# Shaping a minibinder against a DUF429 protein

The starting design is a helical minibinder of 63 residues, modelled against a DUF429 domain-containing protein from Cytophagales.

Target sequence: MIVGIDFGAKLAGTTAIAFLENHQVSVLQTQKRQDADMFLLQWIAKLQPTIIGIDAPLSLPAIYSNTSTETDFFYRKADKLLGAMSPLFLGGLTARAMQLKFQILQKYPTTTILEVYPAALAQRWKLYELNYKKDLQAVKPVLEHIQKELLFTLPNLPNWHQVDAVLALCTAWRYQQNLAESFGEAKEGEIWV

Starting binder: GIPFKLSPDMSLEDAKKELQEMMFYYRENGLNMQDELMKDPKAFRAFMKLRAKYGDDLTEVLR

This is the structural model for those sequences.
């Protein structure tokens, strides 16, 4: 069982989980005022995934570990390589994501948890040429293009949060296939594409 | 300065839309959005006020 997560604000209704079962992808999303952290923990408990791809920072720059000669307080090397916003700019999202990873590993210590970046995979698969995240009319052609890269079936999806959960799942699937590429250094966290 | 109009008085929806347009623009031009934002003191201060006001509901769009 592999899953991908688009990690949104706690109560915004913008958090989605995609999972692969019997060569088909299913996607679930929070509603407004639904606790995203509890939603994710409940589905992880039910699905028992071996690999989880999460679209959120799961670490801080090495300077904060007290063991590094690095001097960058904002960026990890992975952030610079992929043009990502620093974990510090995301503020509370980073803290919640790191807490979620901690809670999952406390209960499921053998689970592989990857930080993924759907925007980077979208760039690799040229989804921006199809207006990825520009408007909802582009969701269908973007999914049709993603489908060509996969050996499993994608459903129709209503929004970009669910597409991003699918892209997070795609990286987890690519990781399982030894196709995913890591960026950055293990000592401060890697981003997988 | 940056070619975007960040204002501390923007609604959450308008702020999210503007930040997303910024992300597309800087990605297309091979530039780091955070670095460009930080080079413009007025835009950076507006972003910080918007983040203080809306928190994670705003910053979720940055990833």
């Amino acid at each position: 069982m592999i899953v991908g997560i688009d990690f949104g604000a706690k109560l915004a209704g913008t958090t989605a989980i995609a999972f692969l079962e019997n060569h088909q992808v299913s996607v679930l999303q929070t509603q407004k005022r639904q606790d995203a952290d509890m939603f994710l923990l409940q589905w992880i408990a039910k699905l028992q995934p071996t690999i989880i791809g999460i679209d959120a920072p799961l670490s801080l720059p090495a300077i904060y570990s007290n063991t590094s000669t690095e001097t960058d307080f904002f960026y990890r090397k992975a952030d610079k390589l992929l043009g990502a916003m620093s974990p510090l700019f995301l503020g509370g999202l980073t803290a919640r994501a790191m807490q979620l990873k901690f809670q999952i590993l406390q209960k499921y210590p053998t689970t592989t948890i990857l930080e993924v970046y759907p925007a980077a995979l979208a760039q690799r698969w040229k989804l921006y040429e199809l207006n990825y995240k520009k408007d909802l009319q582009a969701v269908k052609p973007v999914l049709e293009h993603i489908q060509k890269e996969l050996l499993f079936t994608l459903p129709n999806l209503p929004n970009w949060h669910q597409v991003d959960a699918v892209l997070a799942l795609c990286t987890a699937w690519r990781y399982q296939q030894n196709l995913a590429e890591s960026f950055g250094e293990a000592k401060e966290g890697e981003i997988w594409v | 300065g940056i070619p975007f109009k960040l204002s501390p008085d923007m609604s959450l929806e308008d702020a999210k839309k503007e930040l997303q347009e910024m992300m597309f623009y800087y990605r297309e031009n091979g530039l780091n959005m955070q670095d460009e934002l930080m080079k413009d003191p007025k835009a950076f201060r507006a972003f910080m006020k918007l983040r203080a006001k809306y928190g994670d509901d705003l910053t979720e769009v940055l990833r």

Binder F24 and R27 lie against target Y128. The binder's second helix meets target Y75, M85 and F89, and its third also reaches F89. Its fourth runs along target A9, T14 and L90 to L93, followed by the terminal R63, which pairs with target D55 and E115.

All structures and outcomes here are computed predictions, and none comes from an experiment. Each step places mutations in the binder and compares the result with the parent sequence, the best design up to that point.

## Step 1: Q34H and R63K

Do Q34H and R63K leave predicted binding increased, decreased or unchanged?

Result: Decreased. Lysine keeps a salt bridge to target D55 and finds another with D6, but loses arginine's links to E115 and the V116 backbone. Binder H34 exchanges hydrogen bonding with target S86 for Y75. Charge alone may not replace arginine's broad, branched tip.

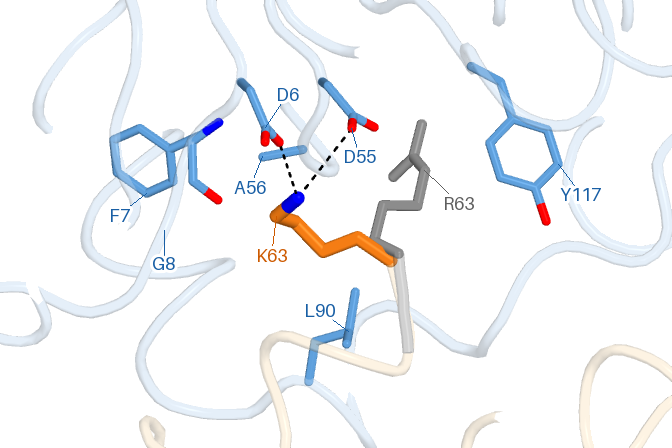
R63K near target D6, F7 and D55, with the old side chain gray, the new one orange and target residues blue. In every panel, a dashed line is a polar contact in that particular model; the discussion ignores those that don't recur across predictions.

## Step 2: F24V and R63Y

Is modelled binding gained or reduced with F24V and R63Y?

Result: Reduced. Tyrosine rests against target D55, A56 and L90 but has no positive charge to pair with the acids there. The smaller valine still touches target Y128 and K134 but no longer reaches K133. The parent sequence stays.

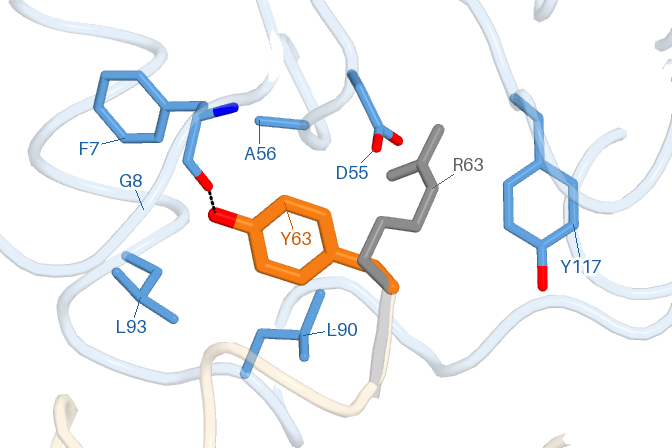
R63Y beside target D55, A56 and L90.

## Step 3: R27L and D56L

What happens to predicted affinity when R27L and D56L are introduced?

Result: It falls sharply, and the binder has no reliable placement. In the parent sequence, R27 hydrogen-bonds to target Y128, and D56 to the backbone of target G92 and L93. Leucine side chains cannot make such bonds, a plausible cause at either site.

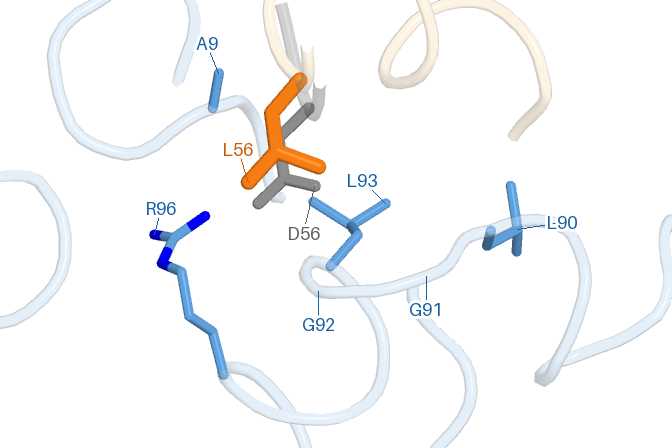
D56L near target A9, G92 and L93.

## Step 4: R51Y and D57P

With R51Y and D57P, is computed binding increased, decreased or unchanged?

Result: Greatly decreased. Binder R51 hydrogen-bonds to the backbone of target L88 and F89, whereas tyrosine only grazes L90 to G92. Proline gains contact with target A9, but it lacks a backbone NH and may disturb the fourth helix.

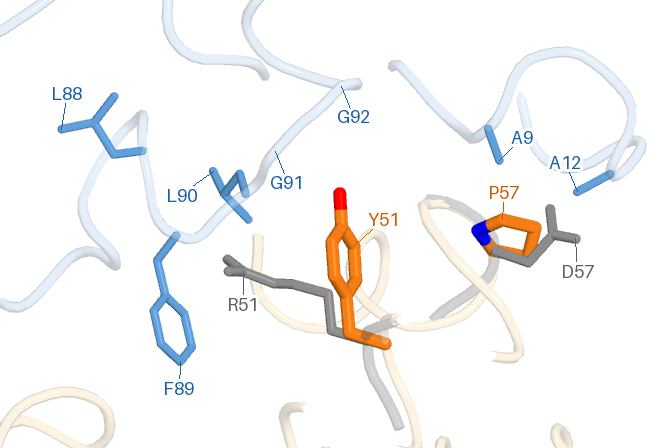
R51Y and D57P with target A9, A12 and L88 to G92.

## Step 5: R51M and T59E

Do R51M and T59E bring a gain or a reduction in predicted binding?

Result: A reduction. Methionine, like tyrosine, loses arginine's bonds to the target backbone, and it merely brushes target F89. Glutamate trades threonine's bond to the target L90 backbone for bonds to G92 and L93, while binder D56 leaves G92 and pairs with target R96. The new contacts apparently do not make up for the losses.

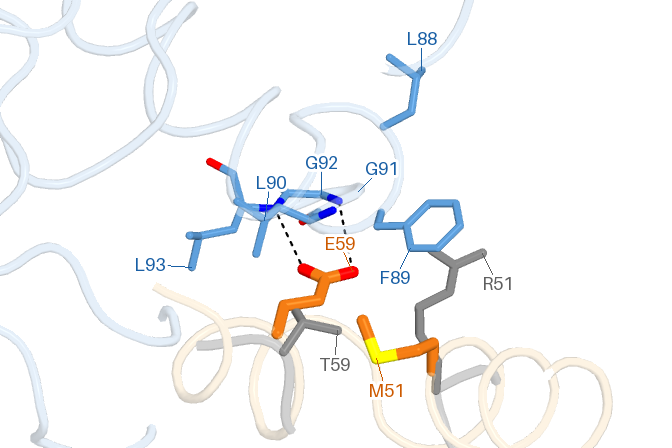
T59E and R51M along target L88 to L93.

## Step 6: D35N and E60K

How does expected affinity respond to D35N and E60K?

Result: It falls. Asparagine preserves the hydrogen bond to target Y75, so the charge reversal is the likelier cause, though it is not tested alone. Lysine forms a salt bridge with target D6 but abandons glutamate's bonds to T14 and the A9 backbone.

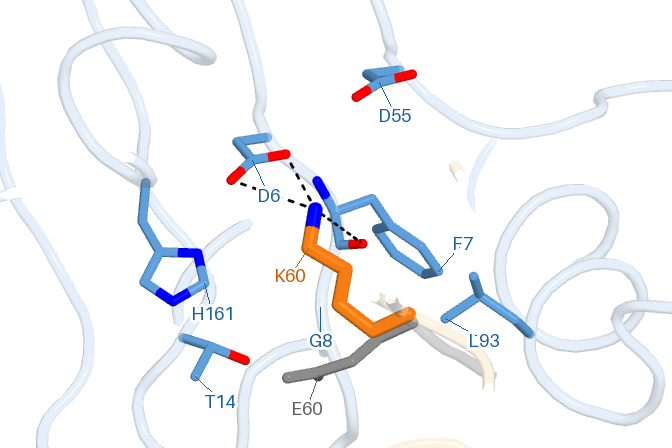
E60K among target D6, F7, G8 and T14.

## Step 7: Q34Y and M38P

Is the predicted effect of Q34Y and M38P on binding an increase, a decrease or no change?

Result: A large decrease. Tyrosine joins the target's aromatic F74, Y75 and F89 but gives up glutamine's bonds to S86. Binder M38 has little target contact to lose, so any harm from proline probably comes from distorting the second helix.

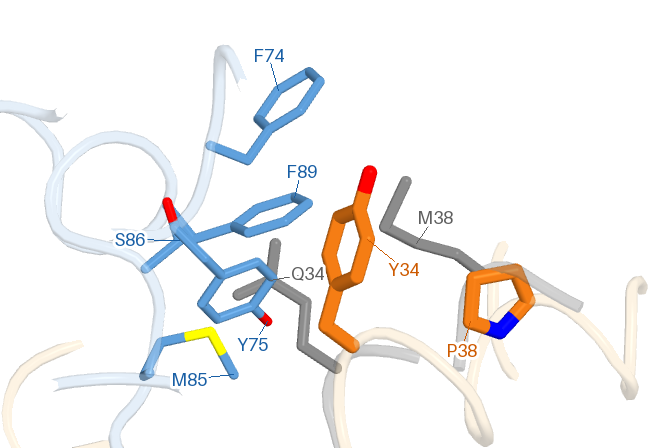
Q34Y and M38P near target F74, Y75, S86 and F89.

## Step 8: D56Y and T59L

Is computed binding gained or reduced with D56Y and T59L?

Result: Much reduced. Tyrosine keeps a bond to the target G92 backbone but loses the bond to L93 and the contact with A9. Leucine drops threonine's bond to target L90 and only skims that surface. These larger side chains may keep the helix from seating closely.

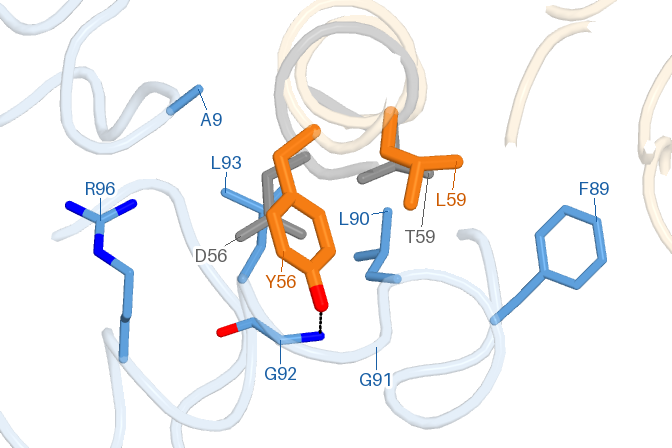
D56Y and T59L beside target A9 and F89 to L93.

## Step 9: F47W and E60R

What happens to modelled affinity when F47W and E60R enter the binder?

Result: It falls steeply. Tryptophan, despite its size, makes less contact with target F89 than phenylalanine does. Arginine behaves like lysine at binder position 60, pairing with target D6 and leaving A9 and T14. That site seems to prefer a hydrogen-bond acceptor.

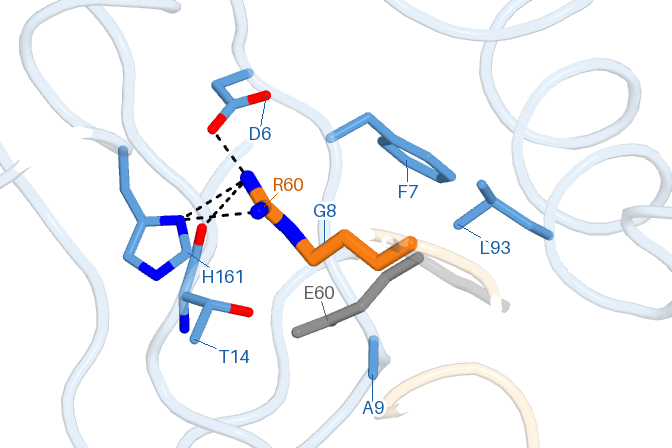
E60R near target D6, G8, A9 and T14.

## Step 10: F24D and Q34K

Do F24D and Q34K increase, decrease or preserve predicted binding?

Result: They decrease it. Aspartate gains a salt bridge to target K134 at the cost of the ring's contact with Y128 and K133. Lysine, like histidine and tyrosine at this position, misses target M85 and S86. Binder D35 also loses its bond to target Y75.

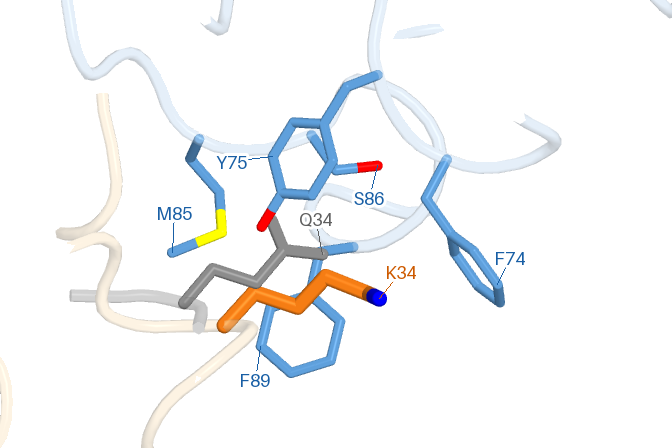
Q34K with target F74, Y75, M85, S86 and F89.

## Step 11: R27W and R63W

Is expected binding gained or reduced with R27W and R63W?

Result: Strongly reduced, with no dependable bound arrangement to inspect. Tryptophan is rigid and uncharged, so it cannot reproduce the salt bridges from binder R63 to target D55 and E115, and it may fit poorly where R27 meets target Y128.

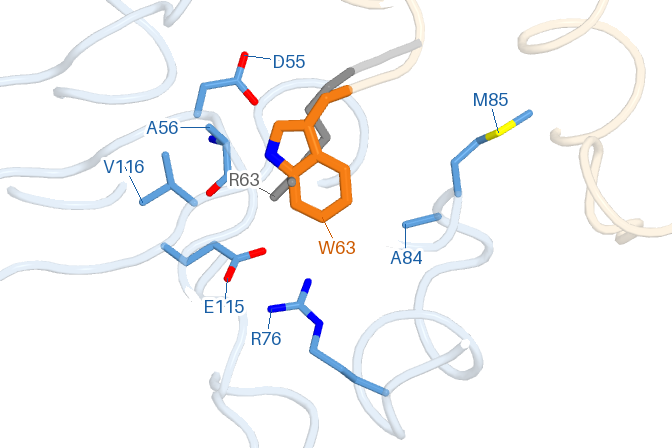
R63W near target D55, R76 and E115.

## Step 12: R27Y and R63H

Where does predicted affinity go with R27Y and R63H?

Result: Far down, and the binder's position is again uncertain. Histidine is short and mostly neutral, a poor substitute for arginine between the target's acids. Tyrosine can hydrogen-bond, so that ability by itself does not rescue this pair.

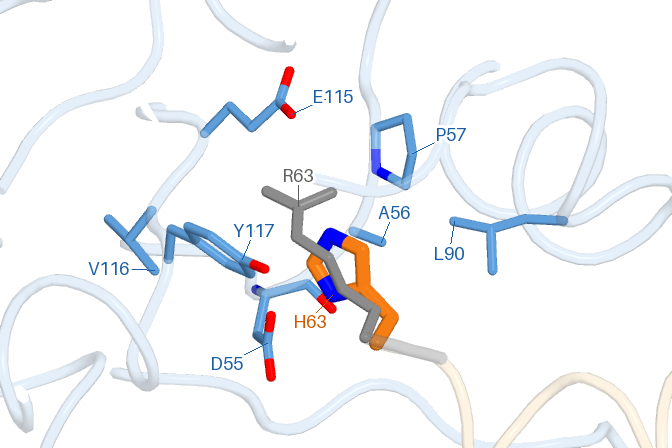
R63H near target D55, E115 and Y117.

## Step 13: R27V and T59W

After R27V and T59W, is modelled binding increased, decreased or unchanged?

Result: Greatly decreased, with no trustworthy complex. Valine lacks arginine's reach and polar tip, and tryptophan may crowd target L90. Every pair that replaces binder R27 leaves the placement unresolved, which suggests this arginine matters, although it never changes alone.

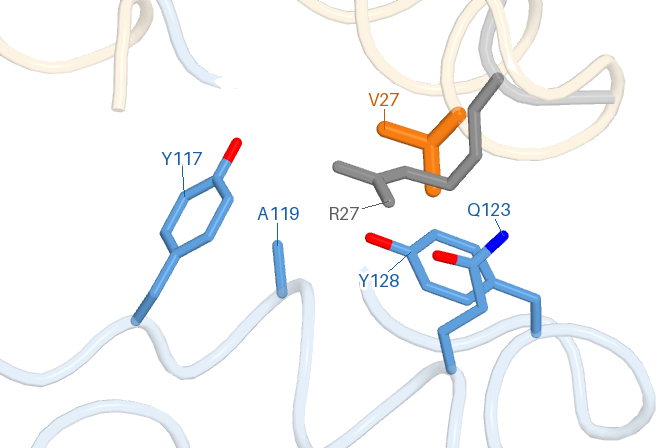
R27V near target Y117, Q123 and Y128.

## Step 14: D56N and E60D

Is predicted binding gained or reduced with D56N and E60D?

Result: Reduced. Asparagine keeps the bond to the target L93 backbone but loses that to G92, and the shorter aspartate still bonds to target A9 and T14. So much survives that the contacts do not clearly explain the drop.

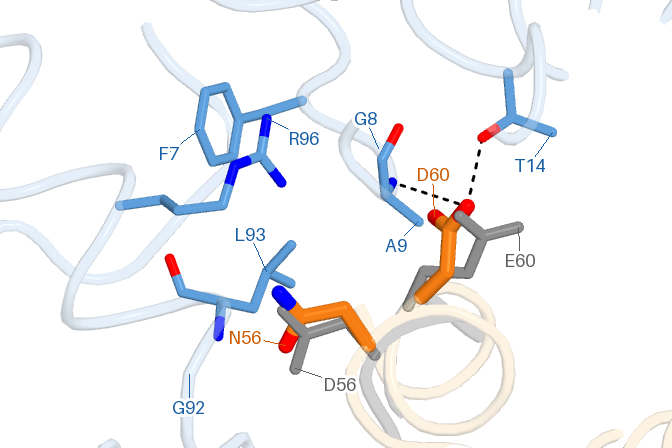
D56N and E60D near target A9, T14, G92 and L93.

## Step 15: L31K and T59V

What happens to computed affinity when L31K and T59V are introduced?

Result: It rises, and this design becomes the parent sequence. Valine gives up threonine's bond to the target L90 backbone but nestles against both L90 and L93. Being about threonine's size, it may suit this hydrophobic spot better than glutamate, leucine or tryptophan.

Neither leucine nor lysine at binder position 31 touches the target consistently, though neighbouring N32 gains a bond to the target A84 backbone. Either mutation could contribute. The gain comes despite binder Q34 losing its bond to the target S86 side chain, D56 its bond to G92, and F44 its contact with F89.

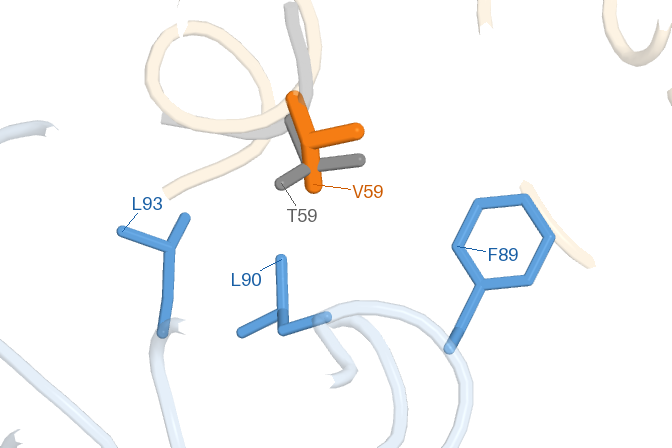
T59V beside target F89, L90 and L93.

## Step 16: E28G and D35E

Against the parent sequence carrying L31K and T59V, do E28G and D35E leave predicted binding increased, decreased or unchanged?

Result: Decreased, so neither is kept. The longer glutamate loses aspartate's hydrogen bond to target Y75 and hardly meets the ring, suggesting that length matters here. Binder position 28 makes no lasting target contact before or after, and F24 slips off target K133.

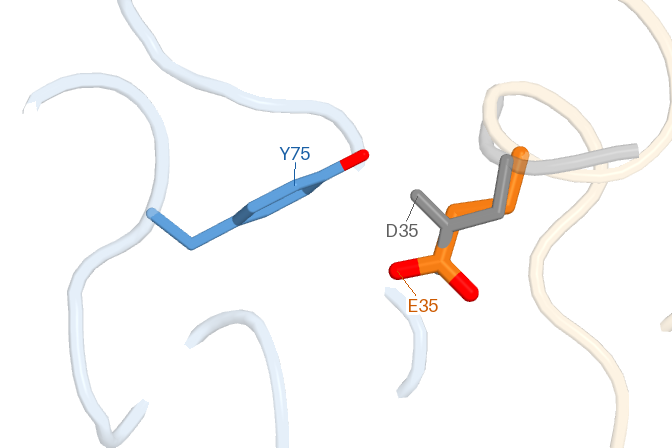
D35E beside target Y75.

## Step 17: E28G and N32Q

Is modelled binding gained or reduced with E28G and N32Q?

Result: Gained, and both are carried forward. The backbone of binder G28 now hydrogen-bonds to target Y117 and Y128. Binder R27 lets go of target Y117 while its backbone reaches Q123, and F24 exchanges target K133 for N131 and Y132. Q32 loses asparagine's bonds to target Y75 and A84.

Glycine's flexibility may let the loop settle closer. Yet E28G makes no such bonds in step 16, so the gain belongs to the pair.

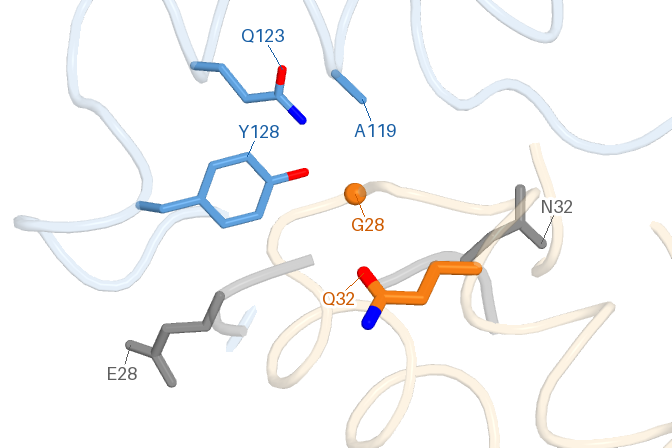
E28G and N32Q near target A119, Q123 and Y128, with the old binder laid onto the new pose.

## The resulting design

The best design overall carries E28G, L31K, N32Q and T59V. It is predicted to bind far better than the start, with a confidently modelled interface.

Final binder: GIPFKLSPDMSLEDAKKELQEMMFYYRGNGKQMQDELMKDPKAFRAFMKLRAKYGDDLVEVLR

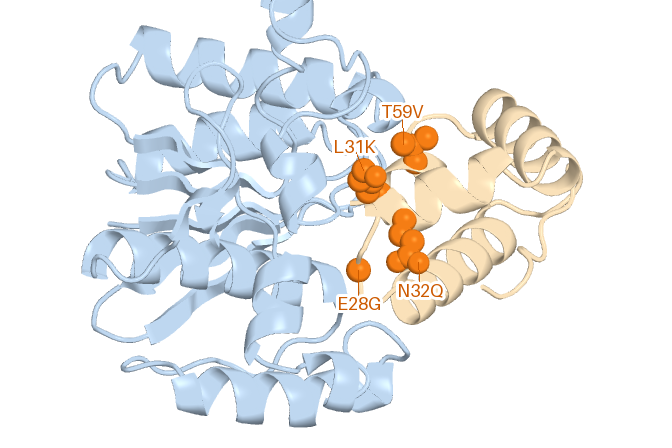
The final complex, with the target pale blue, the binder pale orange and side chains that differ from the start as orange spheres.

## What does this target want from a binder?

Mutations come in pairs throughout, so preferences at single positions are inferences. Around target Y128, the predictions favor an aromatic ring at binder position 24, arginine at 27, and glycine at 28 together with Q32. In that arrangement the binder's backbone bonds to target Y117, Q123, Y128 and G83, and binder K31 lies against target Y75, K80 and G83.

In the middle, they favor binder Q34 for the target S86 backbone and a short hydrogen-bonding residue at 35 for target Y75. Binder F47 and L62 supply hydrophobic contact with target F89, and R51 bonds to its backbone.

At the binder's far end, they favor aspartate at 56, compact valine at 59 against target L90 and L93, glutamate at 60 for target A9 and T14, and arginine at 63 for target D55 and E115.

The predictions argue against replacing the arginines at 27, 51 and 63, adding bulk at 47, 56 or 59, placing positive charge at 60, and putting proline in the helices. A new salt bridge is no guarantee of stronger predicted binding when it displaces well-fitted contacts.